Mutations in an antibody Fv against glutathione peroxidase

The target is glutathione peroxidase from Auxenochlorella protothecoides: MAAYRGKVLLVVNVASQCGYTKTNYEALQSLYMRYAGYGLEILAFPCNQFGGQEPGSLAEIAAWAATTYHVTFPLMDKVDVNGPGETPLFAWLKAHTPGGPPADVDWNFNKFLVDKWGVPRKRYASAVDYPLLEMDVYSELVRTA

The starting Fv, numbered sequentially along each chain, is: VH: QVQLVQSGAEVKKPGASVKVSCKASGYTITDKATHWVRQAPGQGLEWIGKIVPKFDYTHFNQKFEDRATLTVDRSTSTVYMELSSLRSEDTAVYYCAKDDIIGIDYWGQGTTVTVSS VL: DIQMTQSPSSLSASVGDRVTITCRTSGNVYIFLAWYQQKPGKAPKLLIYNVDSLEDAVPSRFSGSGSGTDYTLTISSLQPEDFATYYCQHHSLLSYTFGGGTKVEIK

Computed backbone of the complex, before any changes:
């Protein structure tokens, strides 16, 4: 995480076989192409906990994402995001993102917005108003304090 | 100071192609997307597409998708727009424009392309 | 796709008049709306970005406002150099759409 200080992060649990897959990968890749040069990083974590919809190896998933959606943002290690084996990153995001009591990730393509100072700001469900997500990303990219 | 300088006016016949250049100065051309916008005589502005050199990515208005090509020459800081299979309705002023986080912020001076038989 | 309806298509006004131009969008564009000025024979010039933020060196008589689907450019006291065509513009991740323009002419 230290490598991403000074950048706005969007942390996402992803799956290749979900009804939300096409819409989310297309929007995330478009967002990355628009804002990566201005300091956006998108960290995508394959997760098989929701409907078994991410069964492949990381290598298979990354090759598929690059081929199918021309993904250029990082595909990270496959992780658990809930339960006893949950990765510390998602445990921390769930505990520290404002807007209500901590809640487990409820499905594929939940998103966590982290500001340039490493502070979680907002989380988003599988289906999100993409212009609103874009506005929130833009706002954090330009914010100076 | 940001400046975009475009190539000179072109006169073409229907069915030909045109290639318009856009030379950038005052910024690194590969750090920003470049947009292309056209304006037919007496008409409004029409977005053609953009090139994002960092990702070797181009995206077009669906209307132009099969006829437009955008390329970049990093060594000369120049973006090119090529439009093929020209028709009389392609007669327009063609602008290149620089992307910024706030949107399109600087425009080239425009290149008049006239398509007539 | 977001459709942009700009009104009026033209208007005549005198120096000193308050001029209001509207832009209606087919869906919520949040902050991603800009206004451009274009003088005859010249490239467009950015006036306002993010609905209401003035670009550098733009006179304070220009202002933007609006939210949701209804947006306004106002010139509080029209000057001779303001006779031009004005365009609203929406951008999103994959779509860039201009309004049809409003020509502001001297009465």
């Amino acid at each position: 995480m230290a490598a991403y200080r000074g950048k706005v992060l969007l942390v996402v649990n992803v799956a290749s076989q979900c009804g939300y897959t096409k819409t989310n990968y297309e929007a995330l890749q478009s967002l990355y192409m628009r804002y990566a040069g201005y300091g956006l990083e998108i960290l995508a974590f394959p997760c098989n906990q929701f409907g078994g919809q991410e069964p492949g190896s990381l290598a298979e998933i990354a090759a598929w994402a690059a081929t199918t959606y021309h993904v250029t943002f990082p595909l990270m290690d496959k992780v658990d995001v809930n339960g006893p084996g949950e990765t510390p990153l998602f445990a921390w995001l769930k505990a520290h993102t404002p807007g209500g009591p901590p809640a487990d990730v409820d499905w594929n393509f939940n998103k966590f917005l982290v500001d340039k100072w490493g502070v979680p700001r907002k989380r988003y469900a599988s289906a999100v108003d993409y212009p609103l997500l874009e506005m929130d990303v833009y706002s954090e990219l330009v914010r100076t304090a | 100071q940001v400046q975009l300088v475009q190539s000179g006016a072109e006169v073409k016949k229907p069915g030909a192609s045109v290639k318009v250049s856009c030379k950038a100065s005052g910024y690194t051309i590969t750090d920003k997307a470049t947009h292309w916008v056209r304006q037919a005589p007496g008409q409004g502005l029409e977005w053609i597409g953009k090139i994002v050199p960092k990702f070797d990515y181009t995206h077009f208005n669906q209307k132009f998708e099969d006829r437009a090509t955008l390329t970049v020459d990093r060594s000369t800081s120049t973006v090119y727009m090529e439009l093929s299979s020209l028709r009389s309705e392609d007669t327009a002023v063609y602008y290149c424009a620089k992307d910024d986080i706030i949107g399109i912020d600087y425009w080239g001076q425009g290149t008049t392309v006239t398509v007539s038989s | 796709d977001i459709q942009m309806t700009q009104s009026p298509s033209s208007l005549s006004a005198s120096v000193g008049d308050r001029v209001t131009i509207t832009c209606r969008t087919s869906g919520n564009v949040y902050i991603f709306l800009a206004w451009y000025q274009q003088k005859p024979g010249k490239a467009p010039k950015l006036l306002i970005y993010n609905v209401d933020s003035l670009e550098d060196a733009v006179p304070s008589r220009f202002s933007g406002s609006g939210s949701g689907t209804d947006y306004t450019l106002t010139i509080s006291s029209l000057q001779p150099e303001d006779f031009a065509t004005y365009y609203c513009q929406h951008h999103s991740l994959l779509s860039y759409t201009f309004g049809g323009g409003t020509k502001v002419e001297i009465k």

All structures and outcomes are computed predictions, and none has been confirmed by experiment.

Round 1. Carrying heavy-chain D100S and I101D, the modelled complex appears more stable than that of the incumbent, here the starting design. In CDR-H3, position 100 loses a backbone hydrogen bond to target R34. Position 101 gives up backbone hydrogen bonds and packing against target Y35, Y38, Y138, L141 and V142, and now only grazes R34 and Y38. These losses do not explain the gain, but an accompanying shift in pose may: despite further losses elsewhere, heavy-chain V52, D56 and Y57 newly engage target M33, H70 and Q29, respectively. Both mutations are kept.

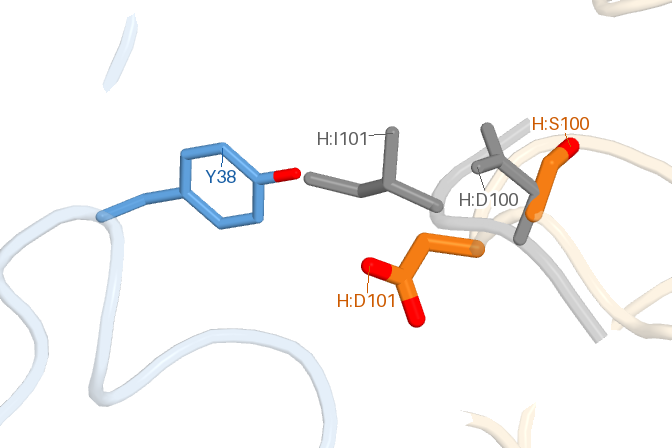
Heavy-chain D100S and I101D near target Y38 in the new pose, with old side chains gray, new ones orange and target residues blue. Throughout, dashed lines are the polar contacts of just the one model drawn; the text goes by what most predictions agree on, which may be fewer bonds.

Round 2. The binder with heavy-chain D101T and light-chain F32L is predicted to bind far less avidly than the incumbent. Heavy-chain D101 makes only glancing contact, whereas light-chain F32, in CDR-L1, rests on target E134 and M135. Leucine may cover this helical surface less well than a flat ring, but the variant yields no reliable pose to show it. The round 1 design stands.

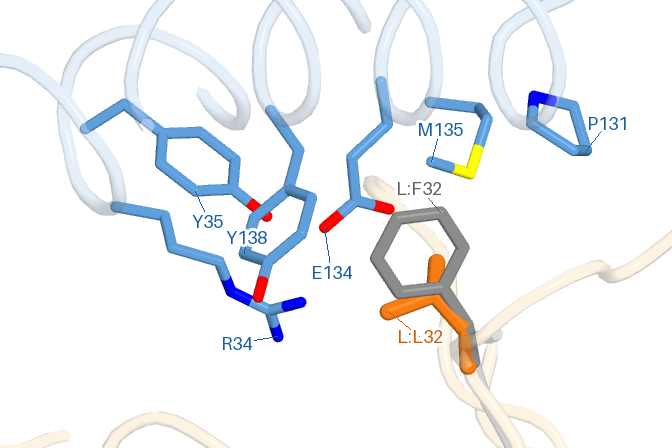
Light-chain F32L overlaid on the earlier pose, near target R34, E134, M135 and Y138.

Round 3. Following heavy-chain D56E and light-chain S95E, the target is expected to be bound much worse than by the incumbent. Heavy-chain D56, in CDR-H2, forms a backbone hydrogen bond with target H70, and light-chain S95, in CDR-L3, lies against target Y130. The binder docks differently and neither glutamate holds a steady contact, perhaps because long acidic side chains fit poorly here. Both are discarded.

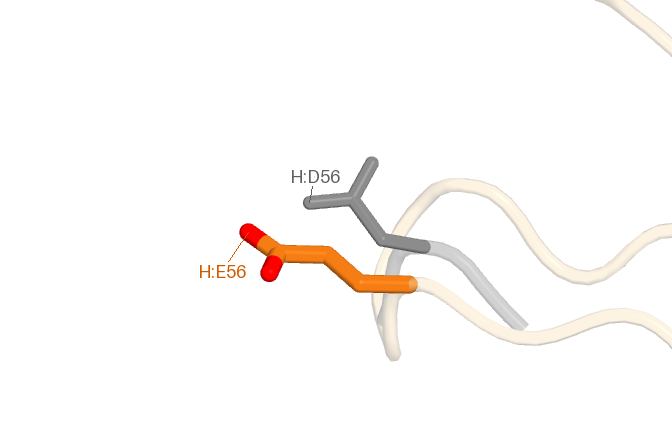
Heavy-chain D56E in the new pose, with no target residue near enough to draw.

Round 4. Heavy-chain F55V with light-chain F32Y is predicted to be strongly affinity-reducing. Valine removes the CDR-H2 ring that covers target M33 and T72, while tyrosine adds a hydroxyl to the ring on target E134 and M135. Lost nonpolar surface or crowding could be responsible, though the variant cannot be placed with confidence. The incumbent stays.

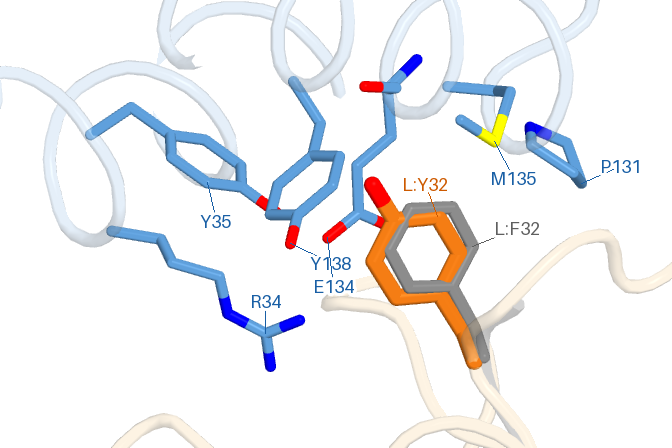
Light-chain F32Y overlaid on the earlier pose, near target R34, E134, M135 and Y138.

Round 5. With light-chain I31M and S92D applied, predicted binding is greatly reduced. In the incumbent, light-chain I31 sits against target M135 and Y138, and light-chain S92 hydrogen-bonds to target E134. The variant adopts another pose, with methionine on target Y38 and aspartate just brushing Y138. Repulsion between that aspartate and target E134 is a plausible contributor. Neither mutation is kept.

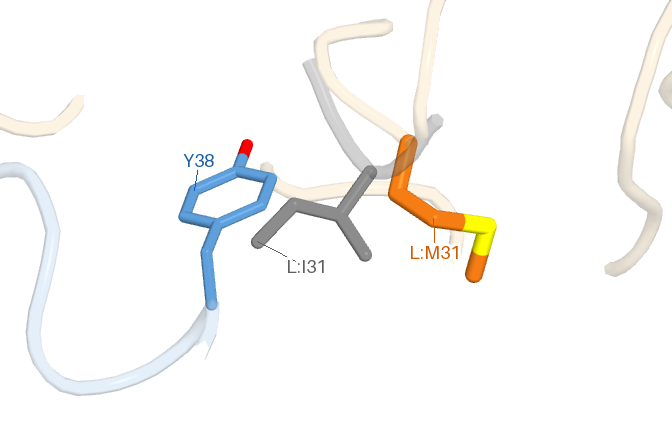
Light-chain I31M in the new pose, beside target Y38.

Round 6. Under heavy-chain F55W and Y57L, computed affinity goes down sharply. Both original CDR-H2 rings contact target M33, and the tyrosine also meets target Q29 and hydrogen-bonds to S30. In a different pose, tryptophan lies on target A27, V128 and Y130, and leucine on P131. The original pair seems better shaped for the patch around target M33 and is retained.

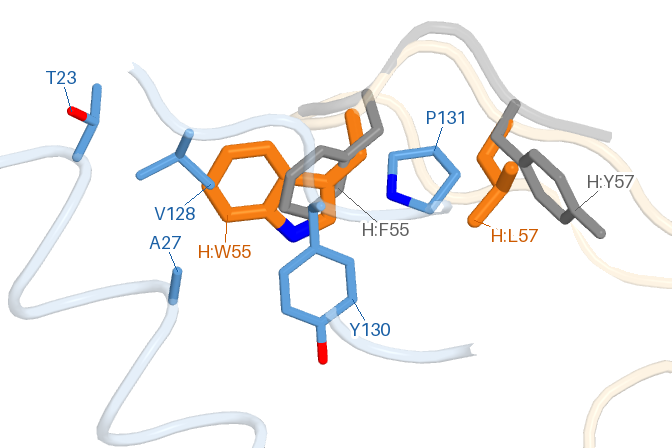
Heavy-chain F55W and Y57L in the new pose, with target A27, V128, Y130 and P131.

Round 7. Carrying heavy-chain D56G and light-chain F32Y, the modelled complex appears far less stable than the incumbent's. The binder reorients, the backbone hydrogen bond to target H70 disappears, and the light-chain ring leaves target E134 and M135 for G37 and Y38. Glycine may loosen CDR-H2, and the hydroxyl may again be unwelcome, although neither is tested alone. Both are dropped.

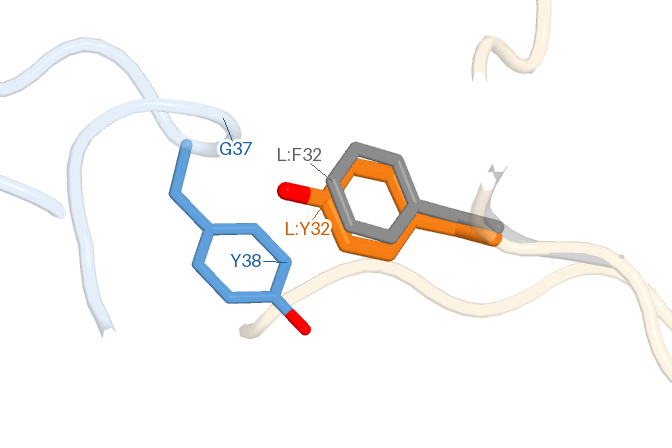
Light-chain F32Y in the new pose, beside target G37 and Y38.

Round 8. The binder with heavy-chain F55N and light-chain L93Y is expected to bind much less avidly than the incumbent. Light-chain L93, in CDR-L3, bridges target helices at S30 and L31 on one side and Y130 and E134 on the other. Tyrosine may be too bulky there, and asparagine too small and polar to replace the ring on target M33. No dependable pose emerges, and the incumbent remains.

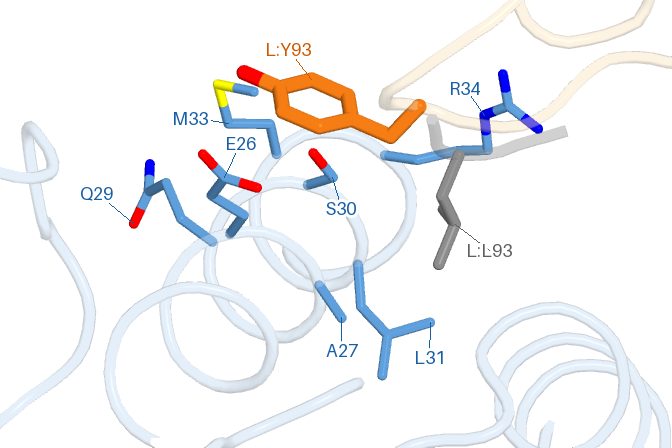
Light-chain L93Y overlaid on the earlier pose, near target A27, S30, L31 and R34.

Round 9. Following light-chain I31P and H91R, the target is predicted to be bound far worse than by the incumbent. Proline could distort CDR-L1 where isoleucine meets target M135 and Y138. Arginine replaces a CDR-L3 histidine that skims target R34, possibly bringing like charges together. The pose is too uncertain to confirm either idea, and both mutations are set aside.

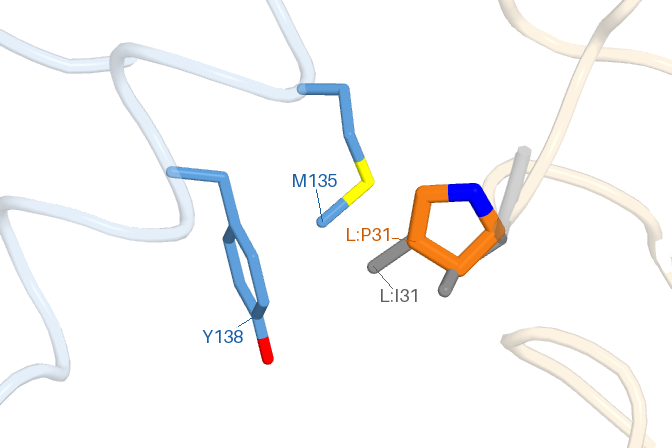
Light-chain I31P overlaid on the earlier pose, beside target M135 and Y138.

Round 10. Heavy-chain D56Y with light-chain L93D is computed to be strongly affinity-reducing. In the rearranged complex, heavy-chain position 56 loses its bond to target H70, and the light-chain aspartate only grazes target Y138. A negative charge probably suits the leucine's site between target L31 and E134 poorly. The incumbent is unchanged.

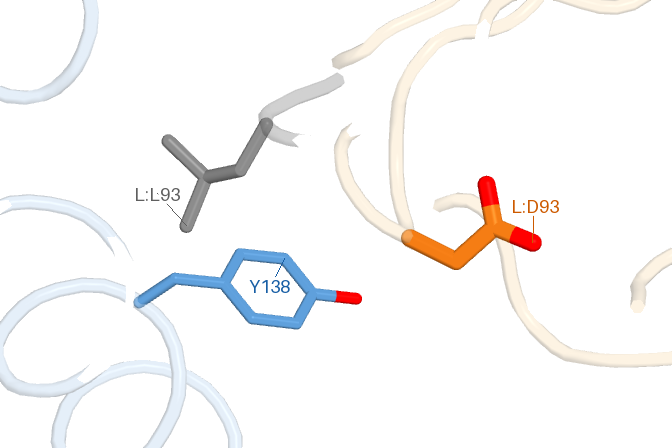
Light-chain L93D in the new pose, near target Y138.

Round 11. With light-chain F32I and L93F applied, modelled binding is greatly reduced. Both original residues touch target E134, with the phenylalanine also on target M135 and the leucine on L31. The replacements remain hydrophobic, which suggests that shape also matters, although no trustworthy pose shows how. Neither is carried forward.

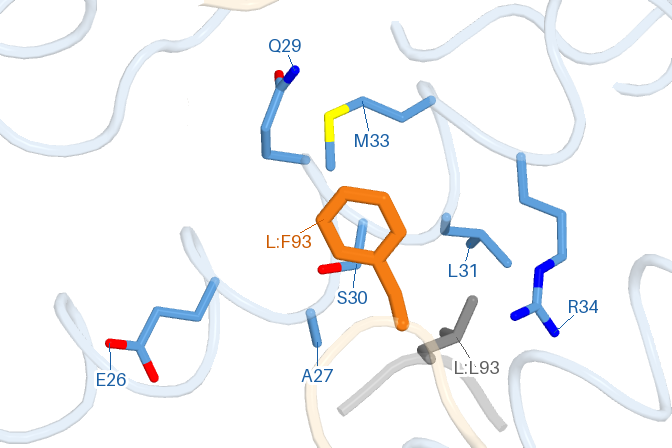
Light-chain L93F overlaid on the earlier pose, near target A27, S30, L31 and R34.

Round 12. Under heavy-chain D31S and light-chain S92G, predicted affinity goes up. Light-chain position 92 trades its hydrogen bond to target E134 for a backbone bond to target R34. Target S30 gains hydrogen bonds with heavy-chain K50 and light-chain L93, while heavy-chain Y57 switches from target S30 to the backbone of E26. Glycine may let CDR-L3 settle against this helix. Heavy-chain position 31, in CDR-H1, has no steady contact before or after, but an indirect contribution remains possible. This design becomes the incumbent.

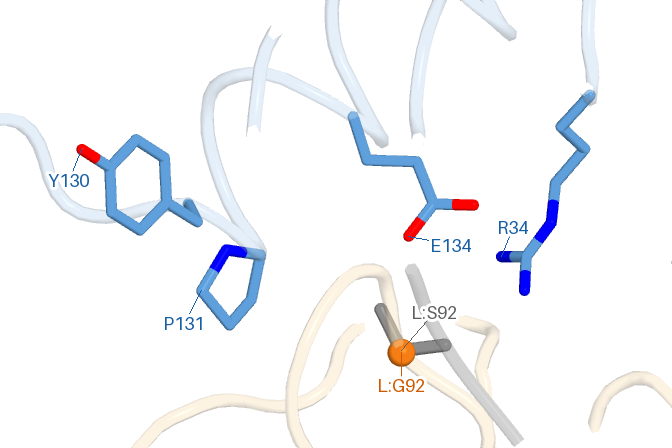
Light-chain S92G with target R34, Y130, P131 and E134.

Round 13. Carrying heavy-chain D56Q and H59Y, the modelled complex appears much less stable than the new incumbent's. Heavy-chain D56 both bonds to and leans on target H70, while heavy-chain H59 scarcely reaches target E26. The variant has no reliable pose and is dropped. Every replacement of heavy-chain D56 accompanies a large loss, suggesting that aspartate suits this loop, though a second mutation is always present.

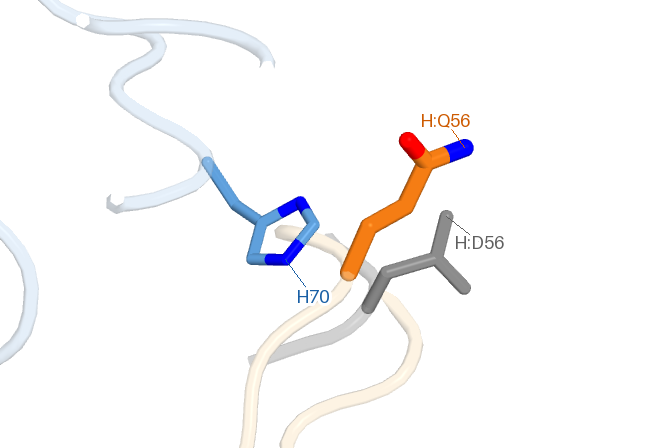
Heavy-chain D56Q overlaid on the earlier pose, beside target H70.

Round 14. The binder with heavy-chain D101S and light-chain L93S is predicted to bind far less avidly than the incumbent. Heavy-chain position 101 loosens its contact with target R34. The light-chain serine forms a backbone hydrogen bond with target E134 but lacks leucine's packing on target S30, L31 and E134. The pose shifts, and CDR-H2 loses contacts with target S30, M33 and H70. The smaller side chains probably anchor the binder less well, and neither is kept.

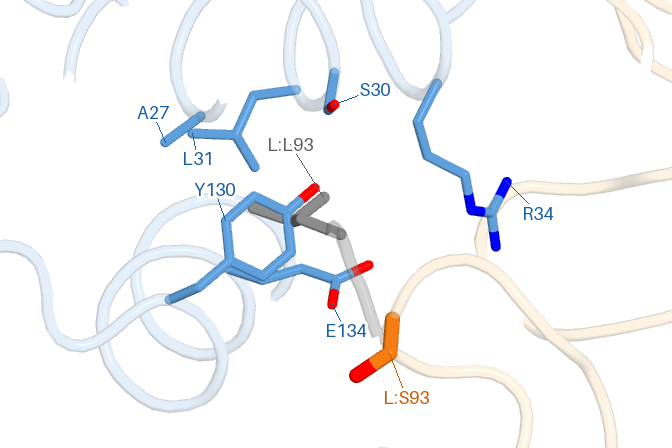
Light-chain L93S with target S30, L31, R34, Y130 and E134.

The best design comes from round 12 and combines heavy-chain D31S, D100S and I101D with light-chain S92G. Its interface is confidently modelled, and it is predicted to bind far better than the starting Fv: VH: QVQLVQSGAEVKKPGASVKVSCKASGYTITSKATHWVRQAPGQGLEWIGKIVPKFDYTHFNQKFEDRATLTVDRSTSTVYMELSSLRSEDTAVYYCAKDSDIGIDYWGQGTTVTVSS VL: DIQMTQSPSSLSASVGDRVTITCRTSGNVYIFLAWYQQKPGKAPKLLIYNVDSLEDAVPSRFSGSGSGTDYTLTISSLQPEDFATYYCQHHGLLSYTFGGGTKVEIK

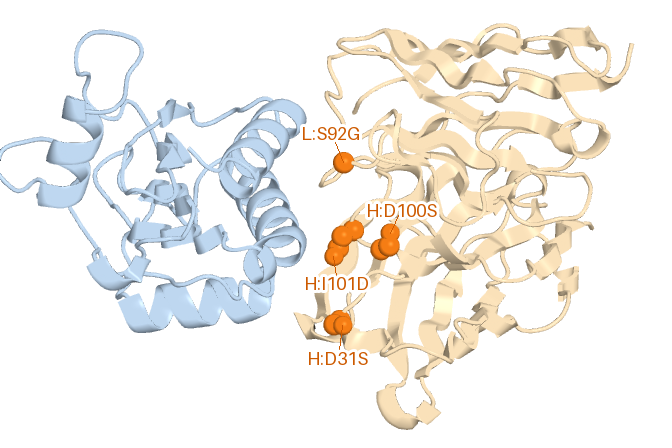
The final complex, with the target pale blue, the binder pale orange and side chains that differ from the start as orange spheres.

The predictions favor a binder that spans the target helices bearing S30 to R34 and P131 to Y138. On the heavy chain, they favor nonpolar V52 and aromatic F55 and Y57 around target M33, aspartates at 56 and 101 beside target H70 and R34, and polar support from K50 to target S30 and from framework E65 to target K22. On the light chain, they favor aromatic Y30 and F32 and branched I31 around target M135, leucine at 93 between the helices, and flexible G92 and the polar ring of Y96 hydrogen-bonding to target R34. Because mutations come in pairs, individual preferences remain inferences. The predictions disfavor replacing heavy-chain F55 or D56, altering the ring at light-chain 32, making light-chain 93 aromatic or polar, and adding charge to CDR-L3.